Biochemist: One phenylalanine on a target loop has several nanobody side chains gathered around it. The target is the ribosome silencing factor from Acholeplasma, and its sequence is: MQLLQQTIEILEKINAQDITVYEFLEKSPFYDYFVVATVNERASQSAVGYFNETLKSSIKQVEGKGQTGWLLIDLGDIVVHLFGEKDREFYGFDKRFMELKKKI

The starting nanobody is: QLQLVESGGGLVQAGGSLRLSCTASGSPFTTGWFRQGPGKEREFVAYIFVPLGVTYYADSVKGRFTISRDNAKNTLYLQMNSLKSEDTAVYYCAALDDDDPAKSVWGKGTRVTVSS

The predicted pose of the binder on its target:
Amino acid sequence: MQLLQQTIEILEKINAQDITVYEFLEKSPFYDYFVVATVNERASQSAVGYFNETLKSSIKQVEGKGQTGWLLIDLGDIVVHLFGEKDREFYGFDKRFMELKKKI
Amino acid sequence: QLQLVESGGGLVQAGGSLRLSCTASGSPFTTGWFRQGPGKEREFVAYIFVPLGVTYYADSVKGRFTISRDNAKNTLYLQMNSLKSEDTAVYYCAALDDDDPAKSVWGKGTRVTVSS
Repeated sequence: MQLLQQTIEILEKINAQDITVYEFLEKSPFYDYFVVATVNERASQSAVGYFNETLKSSIKQVEGKGQTGWLLIDLGDIVVHLFGEKDREFYGFDKRFMELKKKI
Repeated sequence: QLQLVESGGGLVQAGGSLRLSCTASGSPFTTGWFRQGPGKEREFVAYIFVPLGVTYYADSVKGRFTISRDNAKNTLYLQMNSLKSEDTAVYYCAALDDDDPAKSVWGKGTRVTVSS
């Protein structure tokens, strides 16, 4: 829970939009949460730096830098997905995981 | 309903190779491998996030194991190279169902024994 709050706070600092949490918990053996947000180019470019500043030891991998409008930051129990606005609709996470949405 | 069937386990000498398969009867969106050695708790080995092809490995298997998937056959693979006695375990395929992401599914396991 602390890692989730820290993640949301980082995303707020970079002005990510539509921060949405999908809760798997005991339903998944792989991870507990997806955190999905919409970012513009500036926020996308700065995001990894902000995560490194406070959560460096939690970062397992980073994928998608600068290529597809999708940046994945793997924190283990939490997987962060940062999309450009049109890319978020294209990949369809909000529709796919609607039933897992956590109220935040 | 998603179902998973593992195969390919067996006896292999240390330093050898083995490929495990897991055939799905549905649409997994995250799928991967766990293992349970004698007297140990089940531990993570590797997974694929299917929509984006992203893979992740436990530190103990990085560089030796490769996870992959054949979409046409709906089959997940684990190529295990440079096997060690500590890799002896029952290997389980696991997945999250794309049609019901709130539900995880497990295979019955396939046994791997690495002899010295």

How do the two meet?

Structural biologist: That residue is target F30, numbering sequentially along each chain, with no antibody scheme. It and its neighbor Y31 lie against binder T30, Y47 and L96. Binder L52 and V54 cover a second patch around target W70, and binder D98 forms a salt bridge with target R96. All the structures and outcomes here are computed, by predicting each complex and assessing its interface, and none is measured.

Biochemist: The first trial is T30V+T31W in the binder. What happens?

Structural biologist: Binder T30 rests on target F30 and Y31 and hydrogen-bonds to Y31, while binder T31 only grazes F30. Computed binding goes down, so the starting design remains the running best. V30 keeps the packing but has no hydroxyl for the hydrogen bond, and W31 makes little contact despite its size. The lost bond is a plausible cause, though the two changes aren't separated.

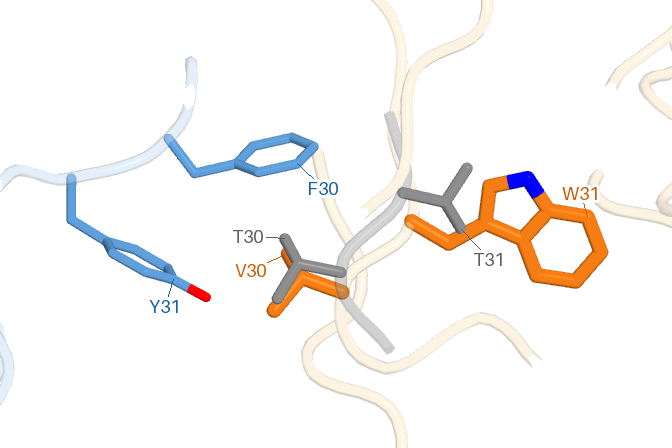
T30V+T31W beside target F30 and Y31, with old side chains gray, new ones orange and target residues blue. Only one of the repeated predictions is pictured each time, with dashes for its possible hydrogen bonds; a bond that most other predictions lack is treated as absent in the text.

Biochemist: What about T30V+K103R?

Structural biologist: Binder T30 again starts with its bond to target Y31, and binder K103 just brushes target K27. The pair is predicted to be deleterious. R103 stays peripheral, and V30 again packs without bonding. Binder Y47 gains a hydrogen bond to target D74, apparently too little to compensate. Suspicion falls on the valine common to both trials.

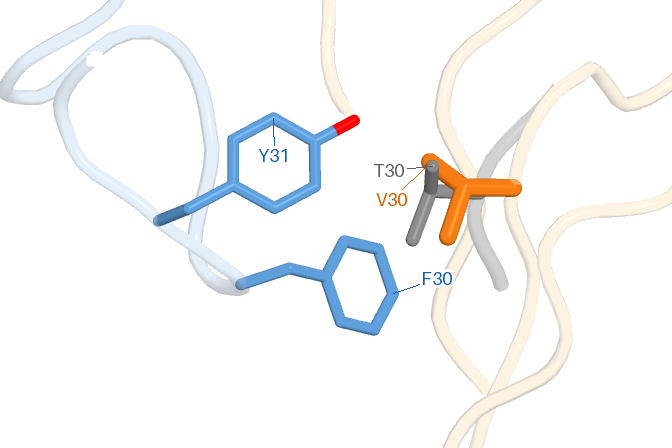
T30V next to target F30 and Y31.

Biochemist: How does L52M+A102S fare?

Structural biologist: Binder L52 sits against target W70 and Y91, and binder A102 against target K27. Predicted affinity increases, and both changes enter the running best. M52 keeps target W70 and trades Y91 for L72, while S102 only skims target K27 and L100. The flexible methionine may fit the hydrophobic strand surface better, but I can't credit it alone.

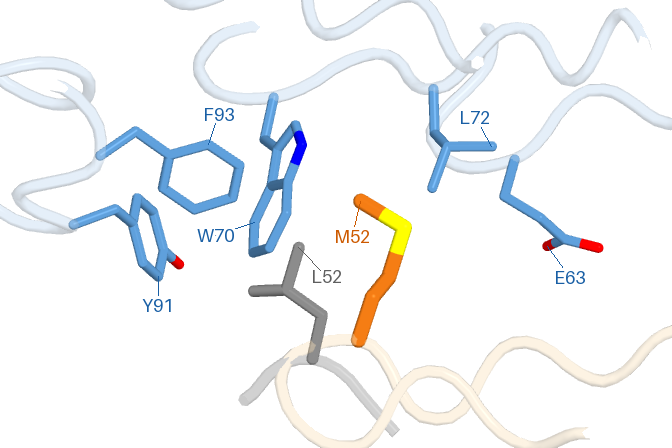
L52M among target E63, W70, L72, Y91 and F93.

Biochemist: And L96E+S102G on that background?

Structural biologist: Binder L96 nestles among target F24, S28, F30 and Y31, whereas S102 hardly reaches the target. This combination is computed to be unfavorable and is dropped. E96 hydrogen-bonds to target S28 and Y31 but loses F24, and G102 remains marginal. Taking a carboxylate out of water into aromatic surroundings probably costs more than the new bonds repay.

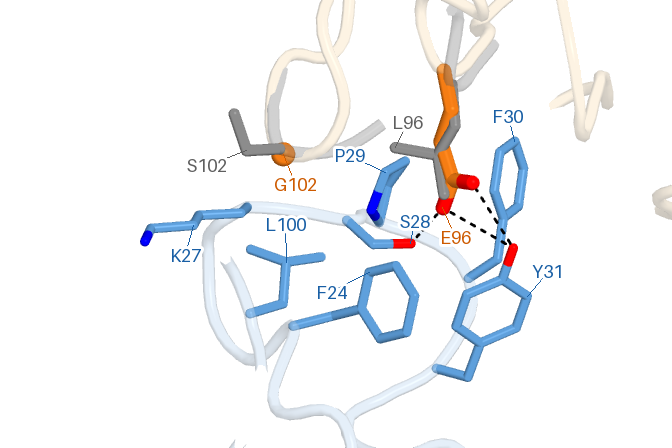
L96E+S102G with target F24, K27, S28, F30, Y31 and L100.

Biochemist: What does A94G+K103N do?

Structural biologist: Binder A94 lightly touches target P29 and F30, and binder K103 does the same at target K27. The trial is predicted to be neutral, so the running best stands. G94 still grazes F30, and N103 grazes K27. Neither original side chain seems to contribute much.

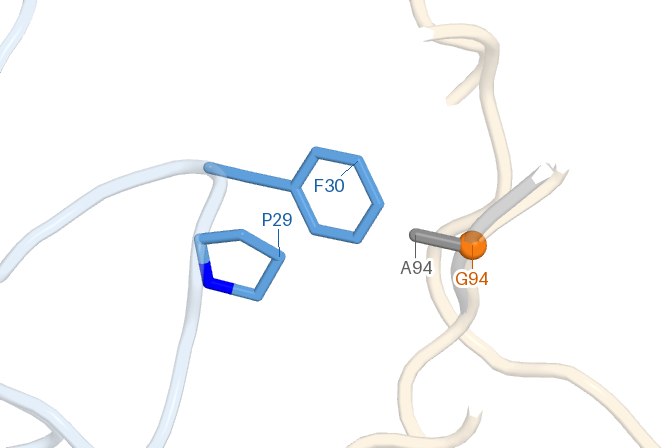
A94G near target P29 and F30.

Biochemist: Take F29L+T30V.

Structural biologist: In the running best, binder F29 lies against target F34 and F97, and binder T30 bonds to target Y31. Predicted affinity decreases. L29 retains only target F97, and V30 only target F30. Binder L96 also loses its contact with Y31. Thinner packing against the target's aromatic rings, along with the missing hydrogen bond, could explain it.

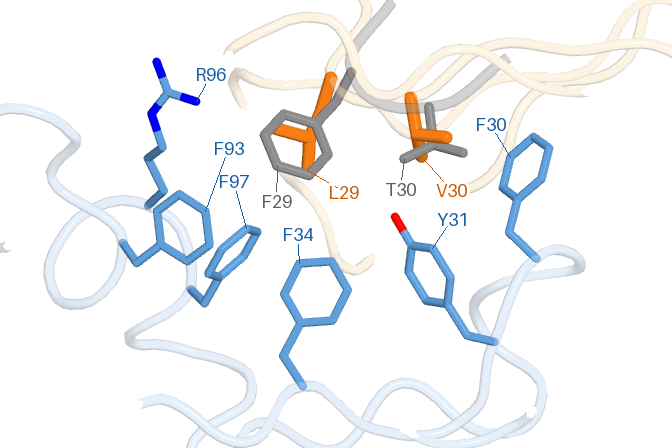
F29L+T30V facing target F30, Y31, F34 and F97.

Biochemist: What comes of T31F+A94L?

Structural biologist: Both binder residues sit at the fringe of target F30, with A94 also near target P29. Computed binding goes down sharply. L94 now presses on P29 and F30, while F31 finds no stable partner. Farther away, binder Y56 shifts from target K60 to Q61 and D74. The added bulk may disturb how the nanobody sits, but the contacts alone don't explain so large a loss.

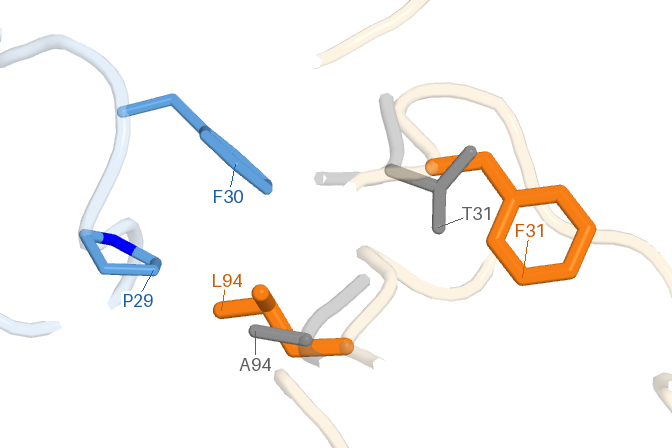
T31F+A94L beside target P29 and F30.

Biochemist: And F29Q+G32F?

Structural biologist: Binder F29 contacts target F34 and F97, and binder G32 lies just within reach of target F30. The pair is predicted to be strongly deleterious. The complex can't be placed reliably, so I have no new contacts to describe. Replacing an aromatic contact with a polar amide could hurt, as could forcing a ring into a glycine's space.

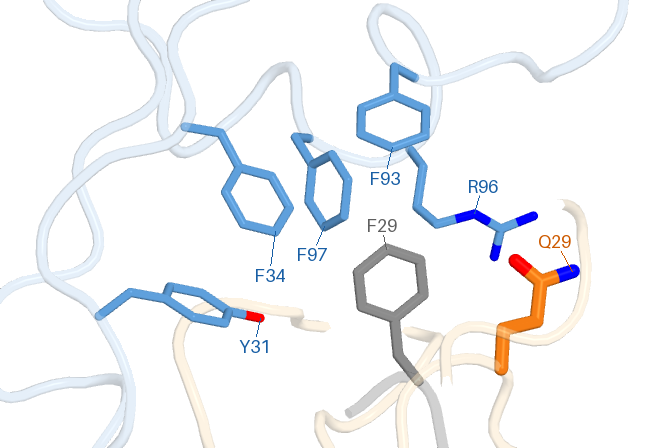
F29Q with target Y31, F34, F93, R96 and F97.

Biochemist: How about T30V+M52L?

Structural biologist: Binder T30 supplies the bond to target Y31, and binder M52 covers target W70 and L72. There is a large decrease in predicted affinity. V30 packs without the bond, and L52 reaches only W70, so both patches seem to suffer. Every trial containing T30V so far is computed to be unfavorable, which suggests the hydroxyl matters, although that change always has a companion.

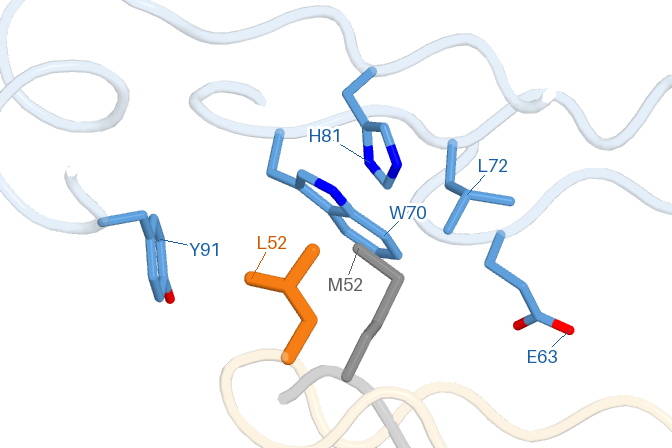
M52L among target E63, W70, L72, H81 and Y91.

Biochemist: What is the prediction for V54P+S102A?

Structural biologist: Binder V54 leans on target E63, and binder S102 skims target K27 and L100. Computed binding goes down steeply. A102 regains its packing with K27, but P54 makes no lasting contact with the target. Proline restricts the backbone and removes an amide hydrogen, so it may distort this stretch of the binder. It is the likelier culprit.

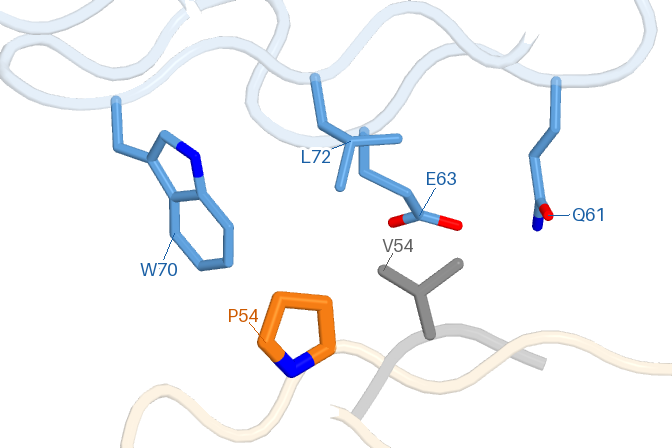
V54P opposite target Q61, E63, W70 and L72.

Biochemist: And F49E+S102A?

Structural biologist: Binder F49 is surrounded by target F34, W70, L72, H81 and F93, while S102 is at the margin. Predicted affinity is essentially unchanged, and neither change is kept. E49 has no consistent target contact, and A102 again meets target K27. Meanwhile binder P51 picks up target Y91 and F93, and binder Y56 moves from target K60 to D74. That rearrangement may compensate, but the contacts don't fully explain why losing such a well-packed ring is tolerated.

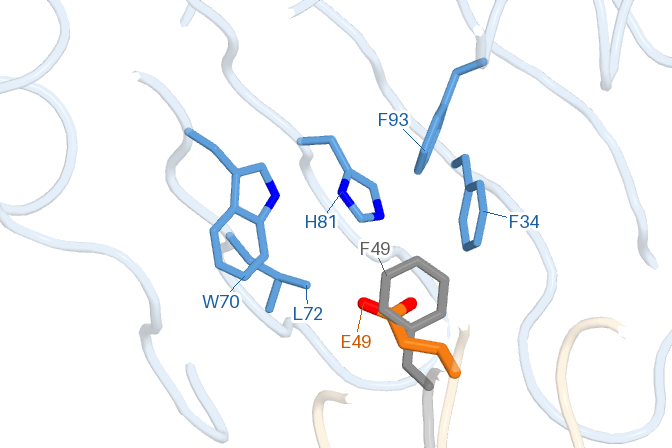
F49E amid target F34, W70, L72, H81 and F93.

Biochemist: What happens with T30S+P51F?

Structural biologist: Binder T30 touches target F30 and bonds to Y31, and binder P51 rests on target W70. This pair is computed to be favorable and joins the running best. Unlike valine, S30 preserves the hydrogen bond along with the packing. F51 spans target W70, F93 and R96, and binder Y56 exchanges target K60 for Q61 and D74. A ring linking the strand patch to the helix is a plausible source of the gain, though its effect isn't isolated.

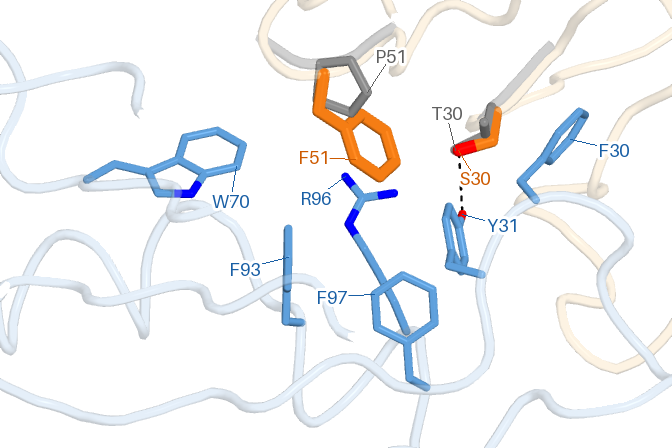
T30S+P51F with target F30, Y31, W70, F93 and R96.

Biochemist: Then what of S30R+S104Y?

Structural biologist: Binder S30 holds that bond to target Y31, and the side chain of binder S104 lies at the edge of target K27 and P29. Predicted affinity decreases greatly. No dependable arrangement of the complex emerges. Arginine may be too long for a place that suits serine or threonine, but the tyrosine could contribute too.

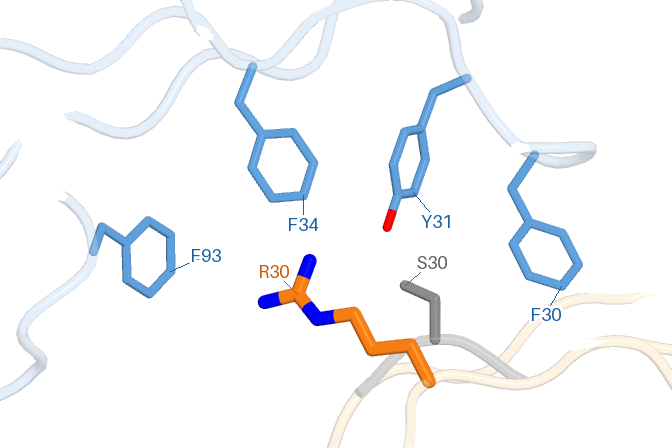
S30R laid onto the earlier design's pose, near target F30, Y31, F34 and F93.

Biochemist: How does V54Y+Y56S turn out?

Structural biologist: Binder V54 contacts target E63, and binder Y56 lies against target Q61 and D74. Computed binding goes up, and both changes are carried forward. Y54 stretches across target Q61, E63, L72 and D74, hydrogen-bonding to Q61 and D74. S56 bonds to target K60, although binder F49 loses target L72. The changes may cooperate, with the small serine making room for a tyrosine better placed to offer this largely polar surface both a ring and a hydroxyl.

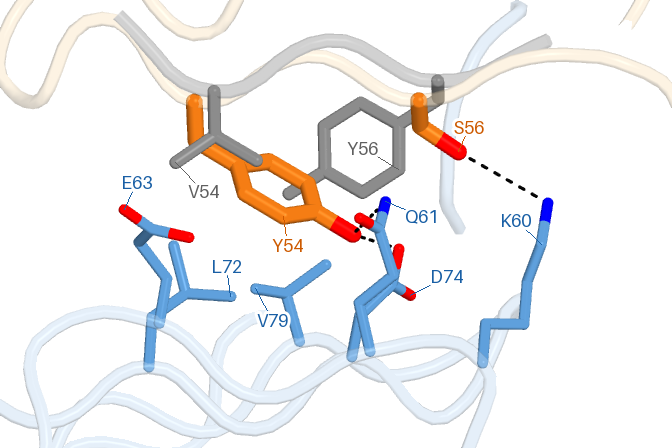
V54Y+Y56S against target K60, Q61, E63, L72 and D74.

Biochemist: What about L96M+S102W?

Structural biologist: Binder L96 fits among target F24, S28, F30 and Y31, and binder S102 makes only glancing contacts. The combination is predicted to be deleterious, leaving the running best as it is. M96 gains target K27 but loses Y31, and W102 reaches target K27 and E99. Binder F49 also shifts, giving up target F93 for Y31 and L72. Leucine's branched shape may suit the loop better, with extra contact at the rim a poor substitute.

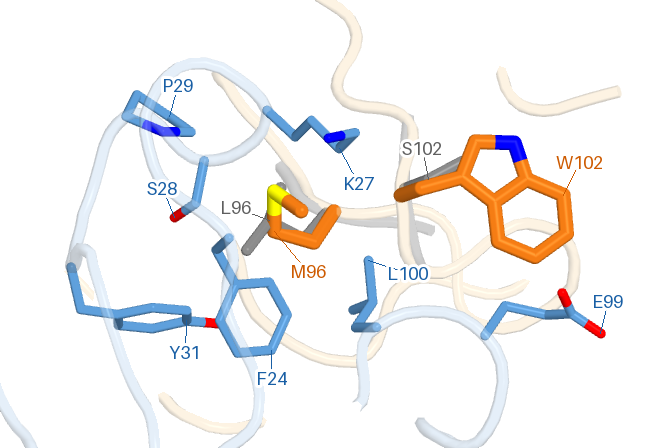
L96M+S102W near target F24, K27, S28, Y31, E99 and L100.

Biochemist: And S30T+Y54G?

Structural biologist: Binder S30 bonds to target Y31, and binder Y54 bonds to target Q61 and D74 while covering E63 and L72. This is computed to be highly unfavorable. T30 makes the same contacts as serine, but G54 scarcely reaches Q61 and E63. Hydrogen bonds from binder S56 to target K60 and from binder S104 to the target K27 backbone also disappear. Removing the tyrosine most likely accounts for the loss.

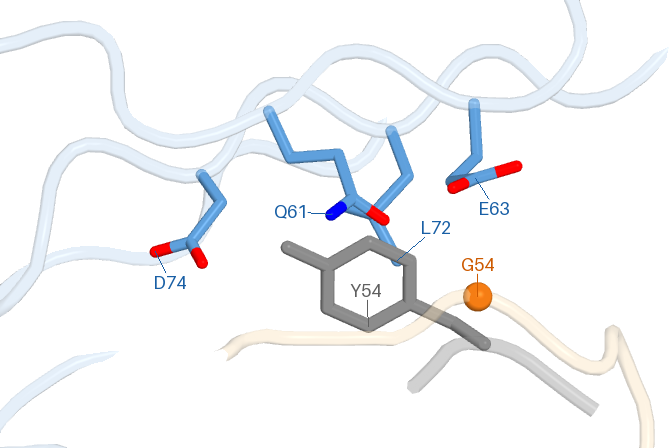
Y54G opposite target Q61, E63, L72 and D74.

Biochemist: Which design is best overall?

Structural biologist: The one carrying T30S+P51F+L52M+V54Y+Y56S+A102S. Its predicted affinity is far above that of the starting design, and its interface is modelled with confidence. Its sequence is: QLQLVESGGGLVQAGGSLRLSCTASGSPFSTGWFRQGPGKEREFVAYIFVFMGYTSYADSVKGRFTISRDNAKNTLYLQMNSLKSEDTAVYYCAALDDDDPSKSVWGKGTRVTVSS

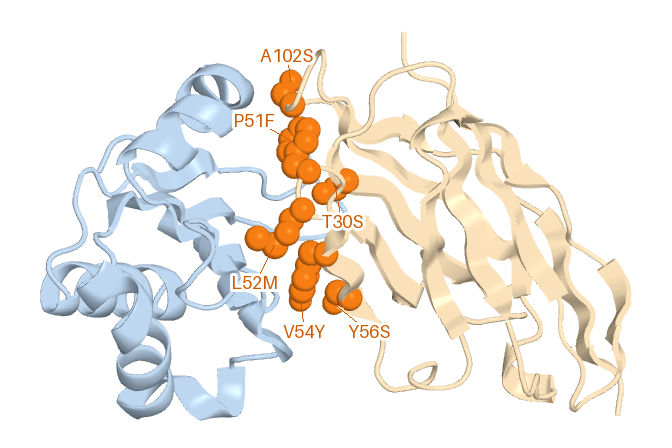
The whole final complex, with the target pale blue, the binder pale orange and side chains that differ from the start as orange spheres.

Biochemist: So what does this target want from a binder?

Structural biologist: At the target's F30 and Y31 loop, the predictions favor a small hydroxyl side chain at binder position 30, either serine or threonine, and leucine at 96. Binder F34, Y47 and W106 add aromatic packing around that loop. On the helical part of the site, binder F29 and P101 meet target F97, and binder D98 pairs with target R96.

Around target W70, the predictions favor phenylalanine at binder position 51 and methionine at 52, while binder F49 looks more replaceable than its contacts suggest. On the polar strands, they favor tyrosine at binder position 54, bonding to target Q61 and D74, together with serine at 56, bonding to target K60.

They disfavor designs with valine or arginine at binder position 30, leucine or glutamine at 29, proline or glycine at 54, glutamate or methionine at 96, or added bulk at 31, 32 and 94. Because the changes come in pairs, each single-position preference is an inference.